The target is a fimbrial protein domain-containing protein.

Target sequence: MNNKLFLFAFLLSSAPLITCADTTIIVTGQVIASPCVVDTGTVSKVVNLGEDTKQNLINAGDGGVWSDFDLLVQNCPTGTSSVTAKFTGNADTQDPTAWKNSGTSNNVALRIASRDHATTYSVNSTMQVNVDNSTRSSTFPLSARMFTPQGNSTAGTFQSVMNVDFTYQ

Starting binder sequence: SDEEDDEVLEKLADKFVERRKNGNDFYVLIVLLGFVRDDDDGGEEREELEKMLERLEKKLEKAEEALQ

Predicted starting complex, target first:
């Protein structure tokens, strides 16, 4: 019966257990590329849609003459390879994919599309354009028209506002 | 309804100035203007549209100068 008395009293070490509880820092966020400079003629732009007749805007879905315009951003930093435009503003109540008319004409709204008219842009939709390496710029070729979502437009003024928010990749 | 059109144009110009003062260099304002006419009023409506365009361009130019 020998020597069970080395009873490990040194197990009473009060040394703090600095177990290196690693403080895990979770960082979340979106990395965005450096911005381009919005061209002075693009920061605020007036597009003349011209005039149309009630007879051209009588059946549901009828549209007026297309008017072309560009958005331009330039001086894009080397780390920026593409630009995304988000088209925002007040939606039309009859067709929420279109922008509201604040003028006196009724049953008309703003239609936005690509220059070739192949893509229709809705409120809150986006268009992405690559930065041209030789010019360090991006051009957004767009077109706009008045149209009548439900038909039976009335004579009056047309005034619509589209806002554009750029993001960079 | 020149007064109603003026009020709309003033609100647009004021919103543009507010956004620019807050450092929104990304803020872009596109104003689209047009007319829907009866056939017998075409010439007067075109002239009115041209006047609206001139007034809006002047208001936006003045707003940009105020930001200087």
């Amino acid at each position: 019966m020998n020597n069970k008395l080395f009873l490990f009293a040194f197990l009473l070490s009060s040394a703090p257990l600095i177990t290196c509880a690693d403080t895990t820092i979770i960082v979340t966020g979106q990395v965005i590329a450096s911005p381009c400079v919005v061209d002075t003629g693009t920061v605020s732009k007036v597009v003349n849609l011209g005039e149309d007749t009630k007879q051209n805007l009588i059946n549901a879905g009828d549209g007026g003459v297309w008017s072309d315009f560009d958005l331009l951003v330039q001086n894009c930093p080397t780390g920026t390879s593409s630009v995304t435009a988000k088209f925002t503003g007040n939606a039309d109540t009859q067709d929420p994919t279109a922008w509201k008319n604040s003028g006196t004409s009724n049953n008309v709204a703003l239609r936005i599309a690509s220059r070739d008219h192949a893509t229709t842009y809705s409120v809150n939709s986006t268009m992405q354009v690559n930065v041209d390496n030789s010019t360090r710029s991006s051009t957004f070729p767009l077109s706009a028209r008045m149209f009548t979502p439900q038909g039976n437009s009335t004579a009056g003024t047309f005034q619509s506002v589209m806002n554009v928010d750029f993001t960079y990749q | 309804s020149d007064e109603e059109d003026d009020e709309v144009l003033e609100k647009l110009a004021d919103k543009f100035v507010e956004r620019r003062k807050n450092g929104n260099d990304f803020y872009v304002l596109i104003v689209l203007l047009g007319f829907v006419r009866d056939d017998d009023d075409g010439g007067e409506e075109r002239e009115e549209l041209e006047k609206m365009l001139e007034r809006l361009e002047k208001k936006l130019e003045k707003a940009e100068e105020a930001l200087q």

All structures and binding effects described here are inferred by computation, not observed in experiments.

Variant D25F changes a loop aspartate that has no lasting contact with the target in the starting binder, the initial baseline. If the binder undergoes D25F, its complex with the target is predicted to form about as readily. The phenylalanine also finds no steady partner, although binder L60 now meets target S44. Added hydrophobic surface probably offers little where it does not reach the target. The baseline stays.

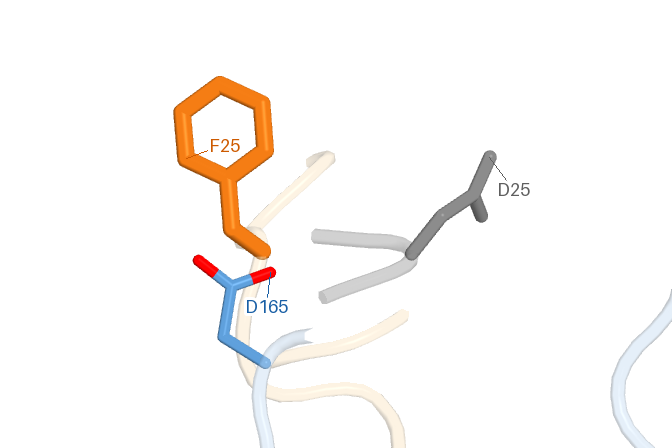
D25F near target D165, with the old binder laid onto the new pose, the old side chain in gray, the new one in orange and target residues in blue. The close-ups each come from a single predicted structure, whose polar contacts are dashed; the description keeps to bonds found in a majority of the models.

Variant R37K alters the end of the binder's strand, where arginine forms a salt bridge with target E51, rests against T53 and makes backbone hydrogen bonds with D52 and K54. Assessed against the target, it shows essentially no change in predicted affinity. Lysine keeps all these interactions, suggesting that either positive side chain can serve. The baseline keeps R37.

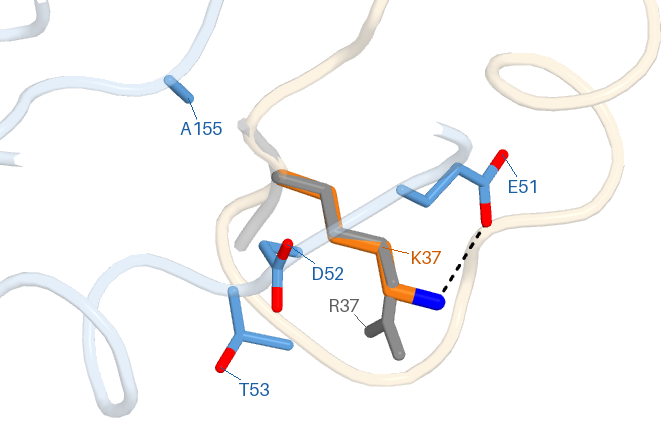
R37K with target E51, D52, T53 and A155.

Variant D5A removes a carboxylate from the binder's first helix, at a position with no stable target contact. Provided D5A is present, the binder's hold on the target is expected to tighten greatly. A5 makes a backbone hydrogen bond to target Q159, binder V8 reaches target S102 and V161, and binder L9 also meets V161. Alanine is small, uncharged and favorable in helices, which may let this helix settle closer to the target. D5A enters the baseline.

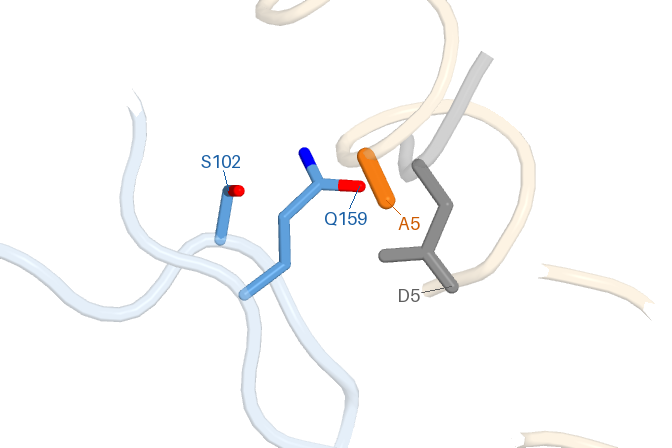
D5A with target S102 and Q159, the old binder laid onto the new pose.

Variant F16K/M52V edits both binder helices: F16 in the first lies against target V43, and M52 in the second against target T157 and Q159. Bearing these substitutions, the binder is predicted to bind far less strongly. No reliable pose emerges, so there are no new contacts to read. Losing hydrophobic packing on both helices is a plausible cause, but this variant cannot apportion the effect. Neither edit is kept.

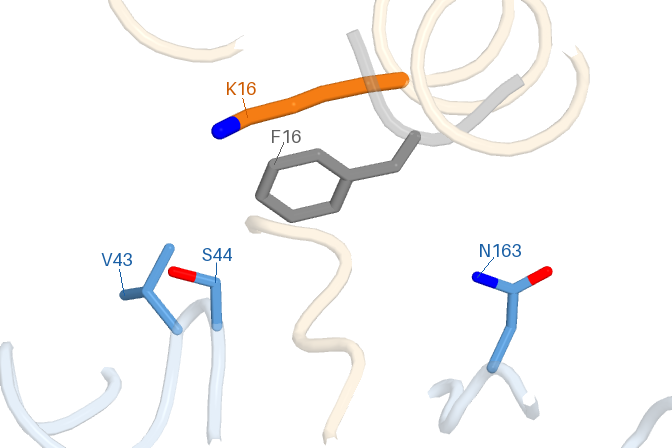
F16K with target V43, S44 and N163, the variant laid onto the earlier design's pose.

Variant D38V/D39T changes the loop after the binder's strand. D38 leans on target K54 and forms a salt bridge with it, while D39 touches and hydrogen-bonds to target Q55. If the binder takes both edits, the modelled complex forms much less readily. The binder cannot be placed with confidence. The acidic pair may help secure this end of the strand, though the individual contributions are unresolved here. Both aspartates stay.

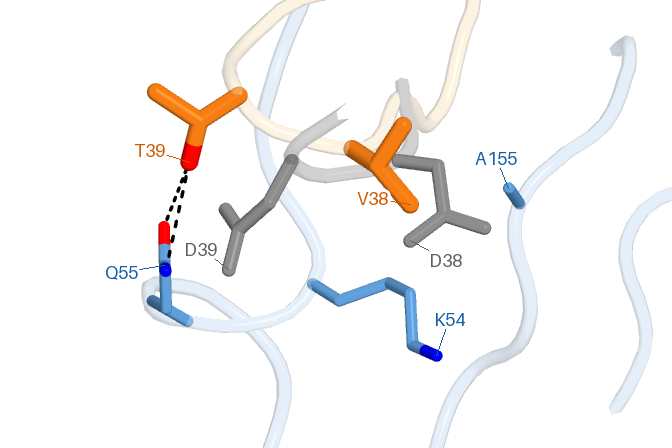
D38V/D39T with target K54, Q55 and A155.

Variant D38L replaces only the loop aspartate that pairs with target K54. The computed result is a loss in affinity. Leucine lies against target A155 instead, and contacts from binder V8, L29 and E48 to target V161, S44 and T157, respectively, disappear. A nonpolar contact apparently does not make up for the salt bridge, a reading that also fits D38V/D39T. The edit is set aside.

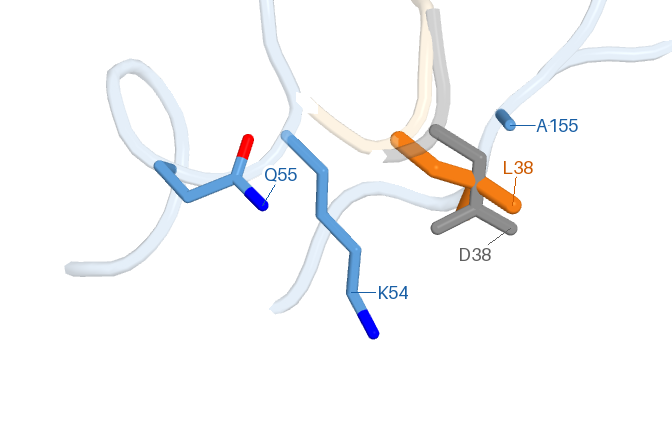
D38L with target K54, Q55 and A155.

Variant M52N puts a short amide in the binder's second helix, where methionine lies across target T157 and Q159. With M52N present, the binder's predicted hold loosens sharply. Asparagine has no persistent target contact. Binder A5 loses its bond to target Q159, and binder V8 and L9 leave target V161, although a little packing appears elsewhere. Methionine's long, flexible, nonpolar chain probably spans a gap that asparagine cannot. M52 is retained.

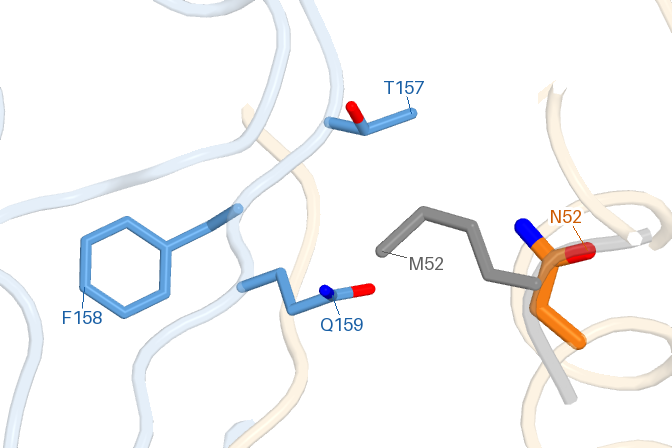
M52N with target T157, F158 and Q159.

Variant E48H changes a glutamate in the binder's second helix that rests on target T157. Bearing E48H, the binder is expected to bind less strongly. Histidine only grazes T157, and binder V8 and L9 lose target V161, while binder L49 gains contact with target G50. The rigid ring may fit less well than glutamate and shift how the helices sit. The baseline is unchanged.

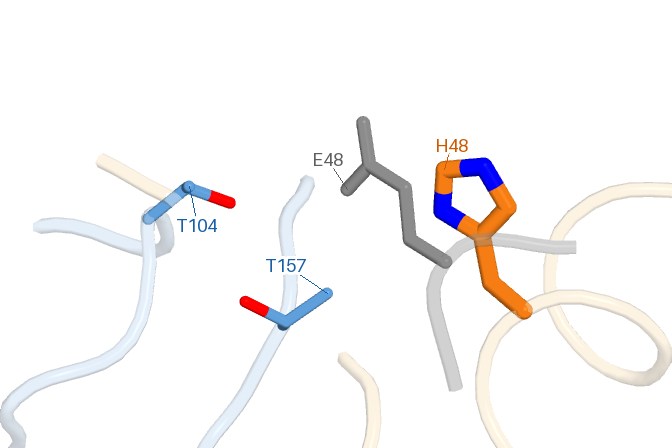
E48H with target T104 and T157.

Variant R37L places a nonpolar side chain at the binder strand position that pairs its charge with target E51 and touches T53. If the binder undergoes R37L, the complex is predicted to form less readily. Leucine contacts both residues and preserves the backbone bonds to target D52 and K54, but the salt bridge is gone. Binder A5 and V8 also lose their contacts as packing shifts elsewhere. Since lysine is tolerated, positive charge seems to be what matters. R37 stays.

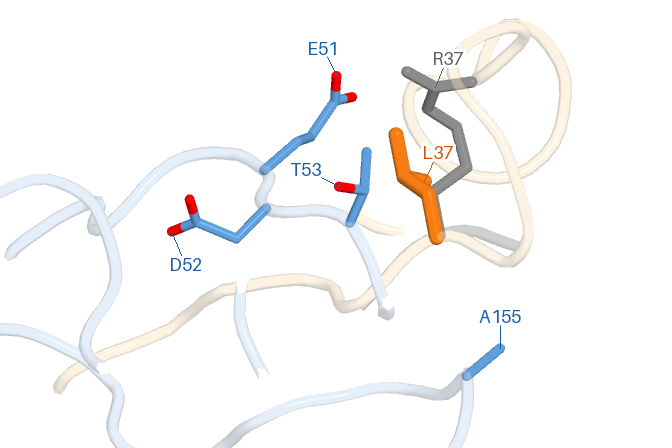
R37L with target E51, D52, T53 and A155.

Variant L56A trims a leucine in the binder's second helix that sits against target V46. Evaluated against the target, it gives a large gain in predicted affinity. Alanine hardly reaches V46, but along the same helix L49 and L53 now meet target G50 and N48, and binder R46 makes a backbone hydrogen bond to target E51. Binder L29 and E48 lose contact with target S44 and T157. The leucine may have been propping the helix away from a better seat. L56A joins D5A in the baseline.

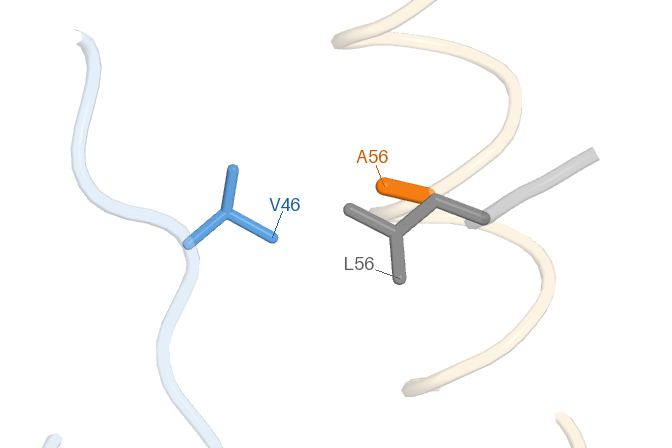
L56A with target V46.

Variant F35H exchanges rings on the binder's strand, where F35 covers target G156 and T157 and makes backbone hydrogen bonds with G50 and D52. Provided F35H is present, the modelled hold stays about the same. Histidine keeps the backbone bonds and the T157 contact, though not the one with G156. Backbone pairing probably matters more here than the ring's hydrophobicity. The baseline keeps F35.

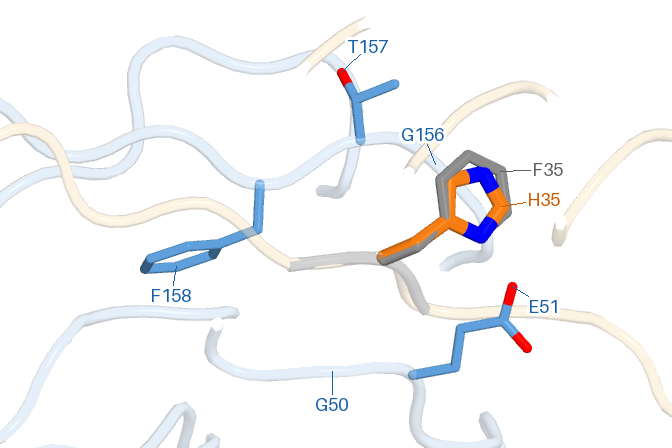
F35H with target G50, E51, G156, T157 and F158.

Variant D2N neutralizes an aspartate at the start of the binder's first helix that just brushes target T104 and T157. Carrying this substitution, the binder has essentially unchanged predicted binding strength. Asparagine brushes the same residues, and binder A56 now rests on target V46. The position seems too peripheral for its charge to count. The edit is not carried forward.

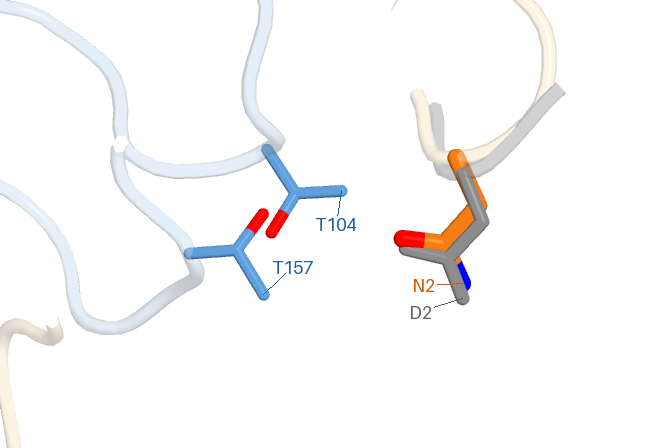
D2N with target T104 and T157.

Variant F16V replaces the aromatic ring in the binder's first helix that contacts target V43. If the binder takes F16V, its complex is expected to form far less readily. Valine makes no steady target contact. Binder F26 loses its backbone pairing with target F166, and binder V8 and L60 lose target S102 and K45. Valine is probably too short to reach, and its branching suits helices poorly. A need for a large hydrophobic residue here would also fit F16K/M52V. F16 stays.

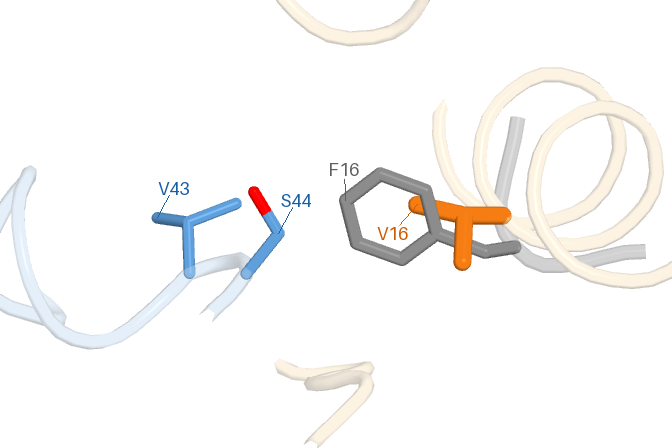
F16V with target V43 and S44.

Variant A5L/G34A enlarges two small binder residues. A5 in the first helix has a backbone hydrogen bond to target Q159, and G34 in the strand pairs with the backbone of target F158. The calculation returns a large loss in affinity. L5 only skims Q159, while A34 keeps its backbone pairing and presses against target L49, M146 and F158. Some contacts appear elsewhere, but binder F26 parts from target F166. The added methyl may crowd the strand's seat, or leucine may displace the helix; neither edit is tested alone. Both are dropped.

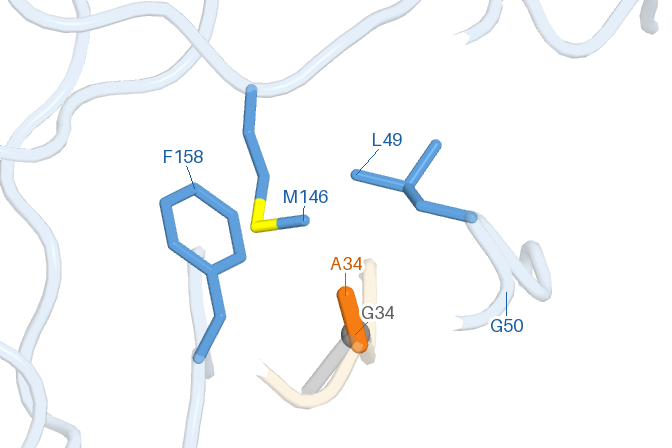
G34A with target L49, G50, M146 and F158.

Variant R20V shortens an arginine in the binder's first helix that lies against target V43. With R20V in place, the binder's hold is predicted to loosen greatly. Valine has no lasting target contact, while binder V36 picks up target T154. Arginine's long aliphatic stem probably supplies reach that valine lacks, although the small change in contacts does not fully explain so large an effect. R20 is retained.

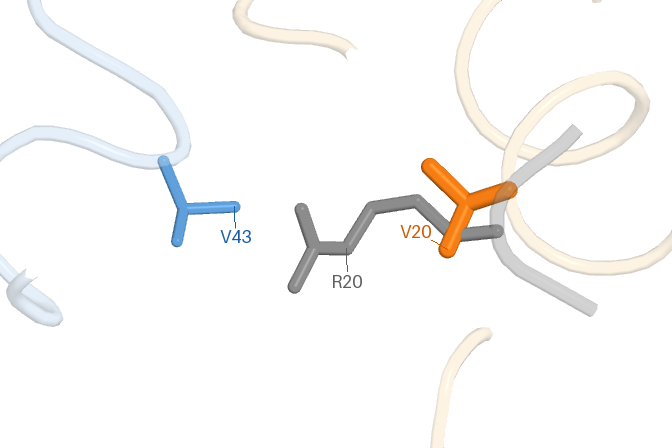
R20V with target V43.

Variant L12E/F26N makes two hydrophobic binder positions polar. L12 in the first helix touches target V161. F26, in the loop before the strand, contacts target P35, F166 and Y168 and pairs with the backbone of F166. Bearing both substitutions, the binder is predicted to bind more strongly. E12 keeps the V161 contact and adds a hydrogen bond to target N163. N26 gives up P35, keeps the other contacts and hydrogen-bonds to Y168, while binder F16 gains target S44. Polar groups that preserve packing and find partners likely suit these sites, but neither edit can be credited separately. Both enter the baseline.

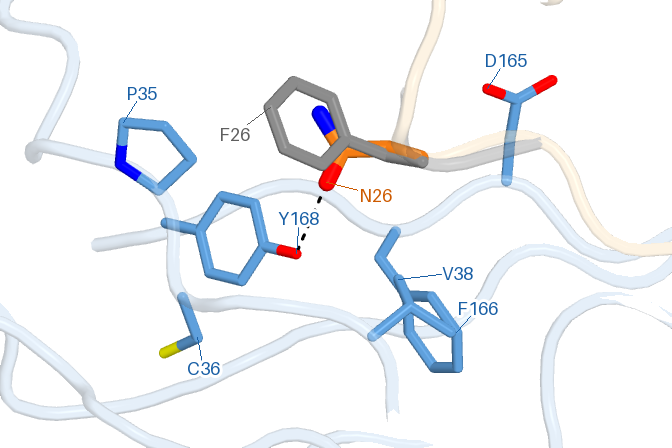
F26N with target P35, C36, V38, D165, F166 and Y168.

Variant F35Y adds a hydroxyl to the binder strand's ring that lies over target G156 and T157. If the binder undergoes F35Y, the modelled complex forms about as readily. Tyrosine retains that packing and the backbone bonds to target G50 and D52. Binder R37 gains packing against target E51, and binder I30 loses target L71. As with histidine, the position appears to accept a more polar ring without profiting from it. The baseline stays.

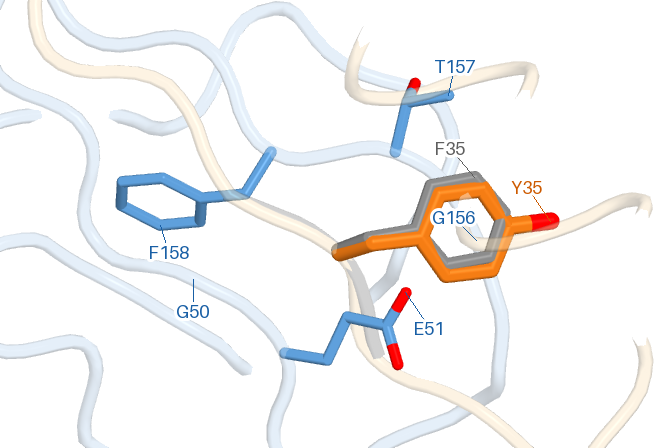
F35Y with target G50, E51, G156, T157 and F158.

Variant V28I lengthens a binder strand residue that sits among target T42, V43, V164 and F166 and pairs with the backbone of V164. Judged against the target, it shows no appreciable change in computed affinity. Isoleucine keeps these contacts and also reaches target V38, while binder E12 loses its hydrogen bond to target N163. The pocket seems to have room for the extra carbon, and the gain and loss may cancel. V28 stays.

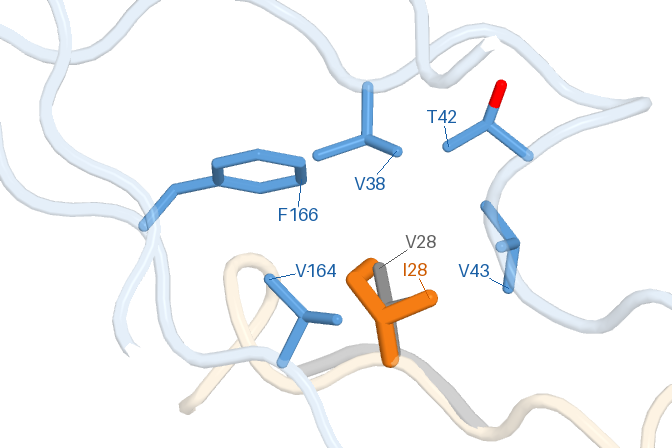
V28I with target V38, T42, V43, V164 and F166.

The best design of the series is D5A/L12E/F26N/L56A. It is predicted to bind far better than the starting binder, and its interface is modelled with confidence.

Final binder sequence: SDEEADEVLEKEADKFVERRKNGNDNYVLIVLLGFVRDDDDGGEEREELEKMLERAEKKLEKAEEALQ

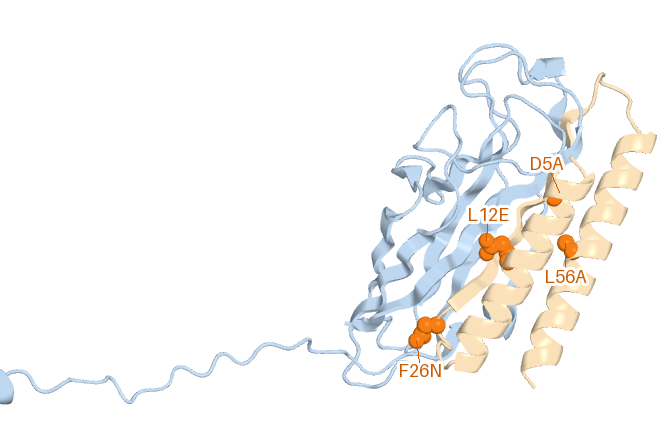
The whole final complex, with the target in pale blue, the binder in pale orange and the side chains that differ from the start as orange spheres.

For this target, the predictions favor a binder whose residues 26 to 37 run between two target strands, pairing through the backbone with target V43 to K54 on one side and G156 to F166 on the other. Binder V28, I30, L32 and V36 supply hydrophobic packing, including against target V164, M162, V47 and L57, respectively. Of these binder positions only 28 is varied, and it accepts valine or isoleucine. Glycine is the cautious choice at binder position 34, although the evidence against alanine comes from a paired edit. Position 35 accepts phenylalanine, histidine or tyrosine. At the strand's end, the predictions favor complementary charges: arginine or lysine at binder position 37 for target E51, and aspartate at 38 for target K54.

On the binder's helices, the preferred size depends on the site. F16 and R20 appear to need their reach to meet target V43, and M52 to meet target T157, where glutamate at binder position 48 also fares better than histidine. At binder positions 5 and 56, alanine is favored, probably because it lets neighboring residues approach the target. Binder E12 and N26 are favored as a pair, with hydrogen bonds to target N163 and Y168. The predictions argue against shortening the long side chains at binder positions 16, 20 and 52, trading the salt bridges at 37 and 38 for nonpolar contacts, and restoring aspartate at 5 or leucine at 56.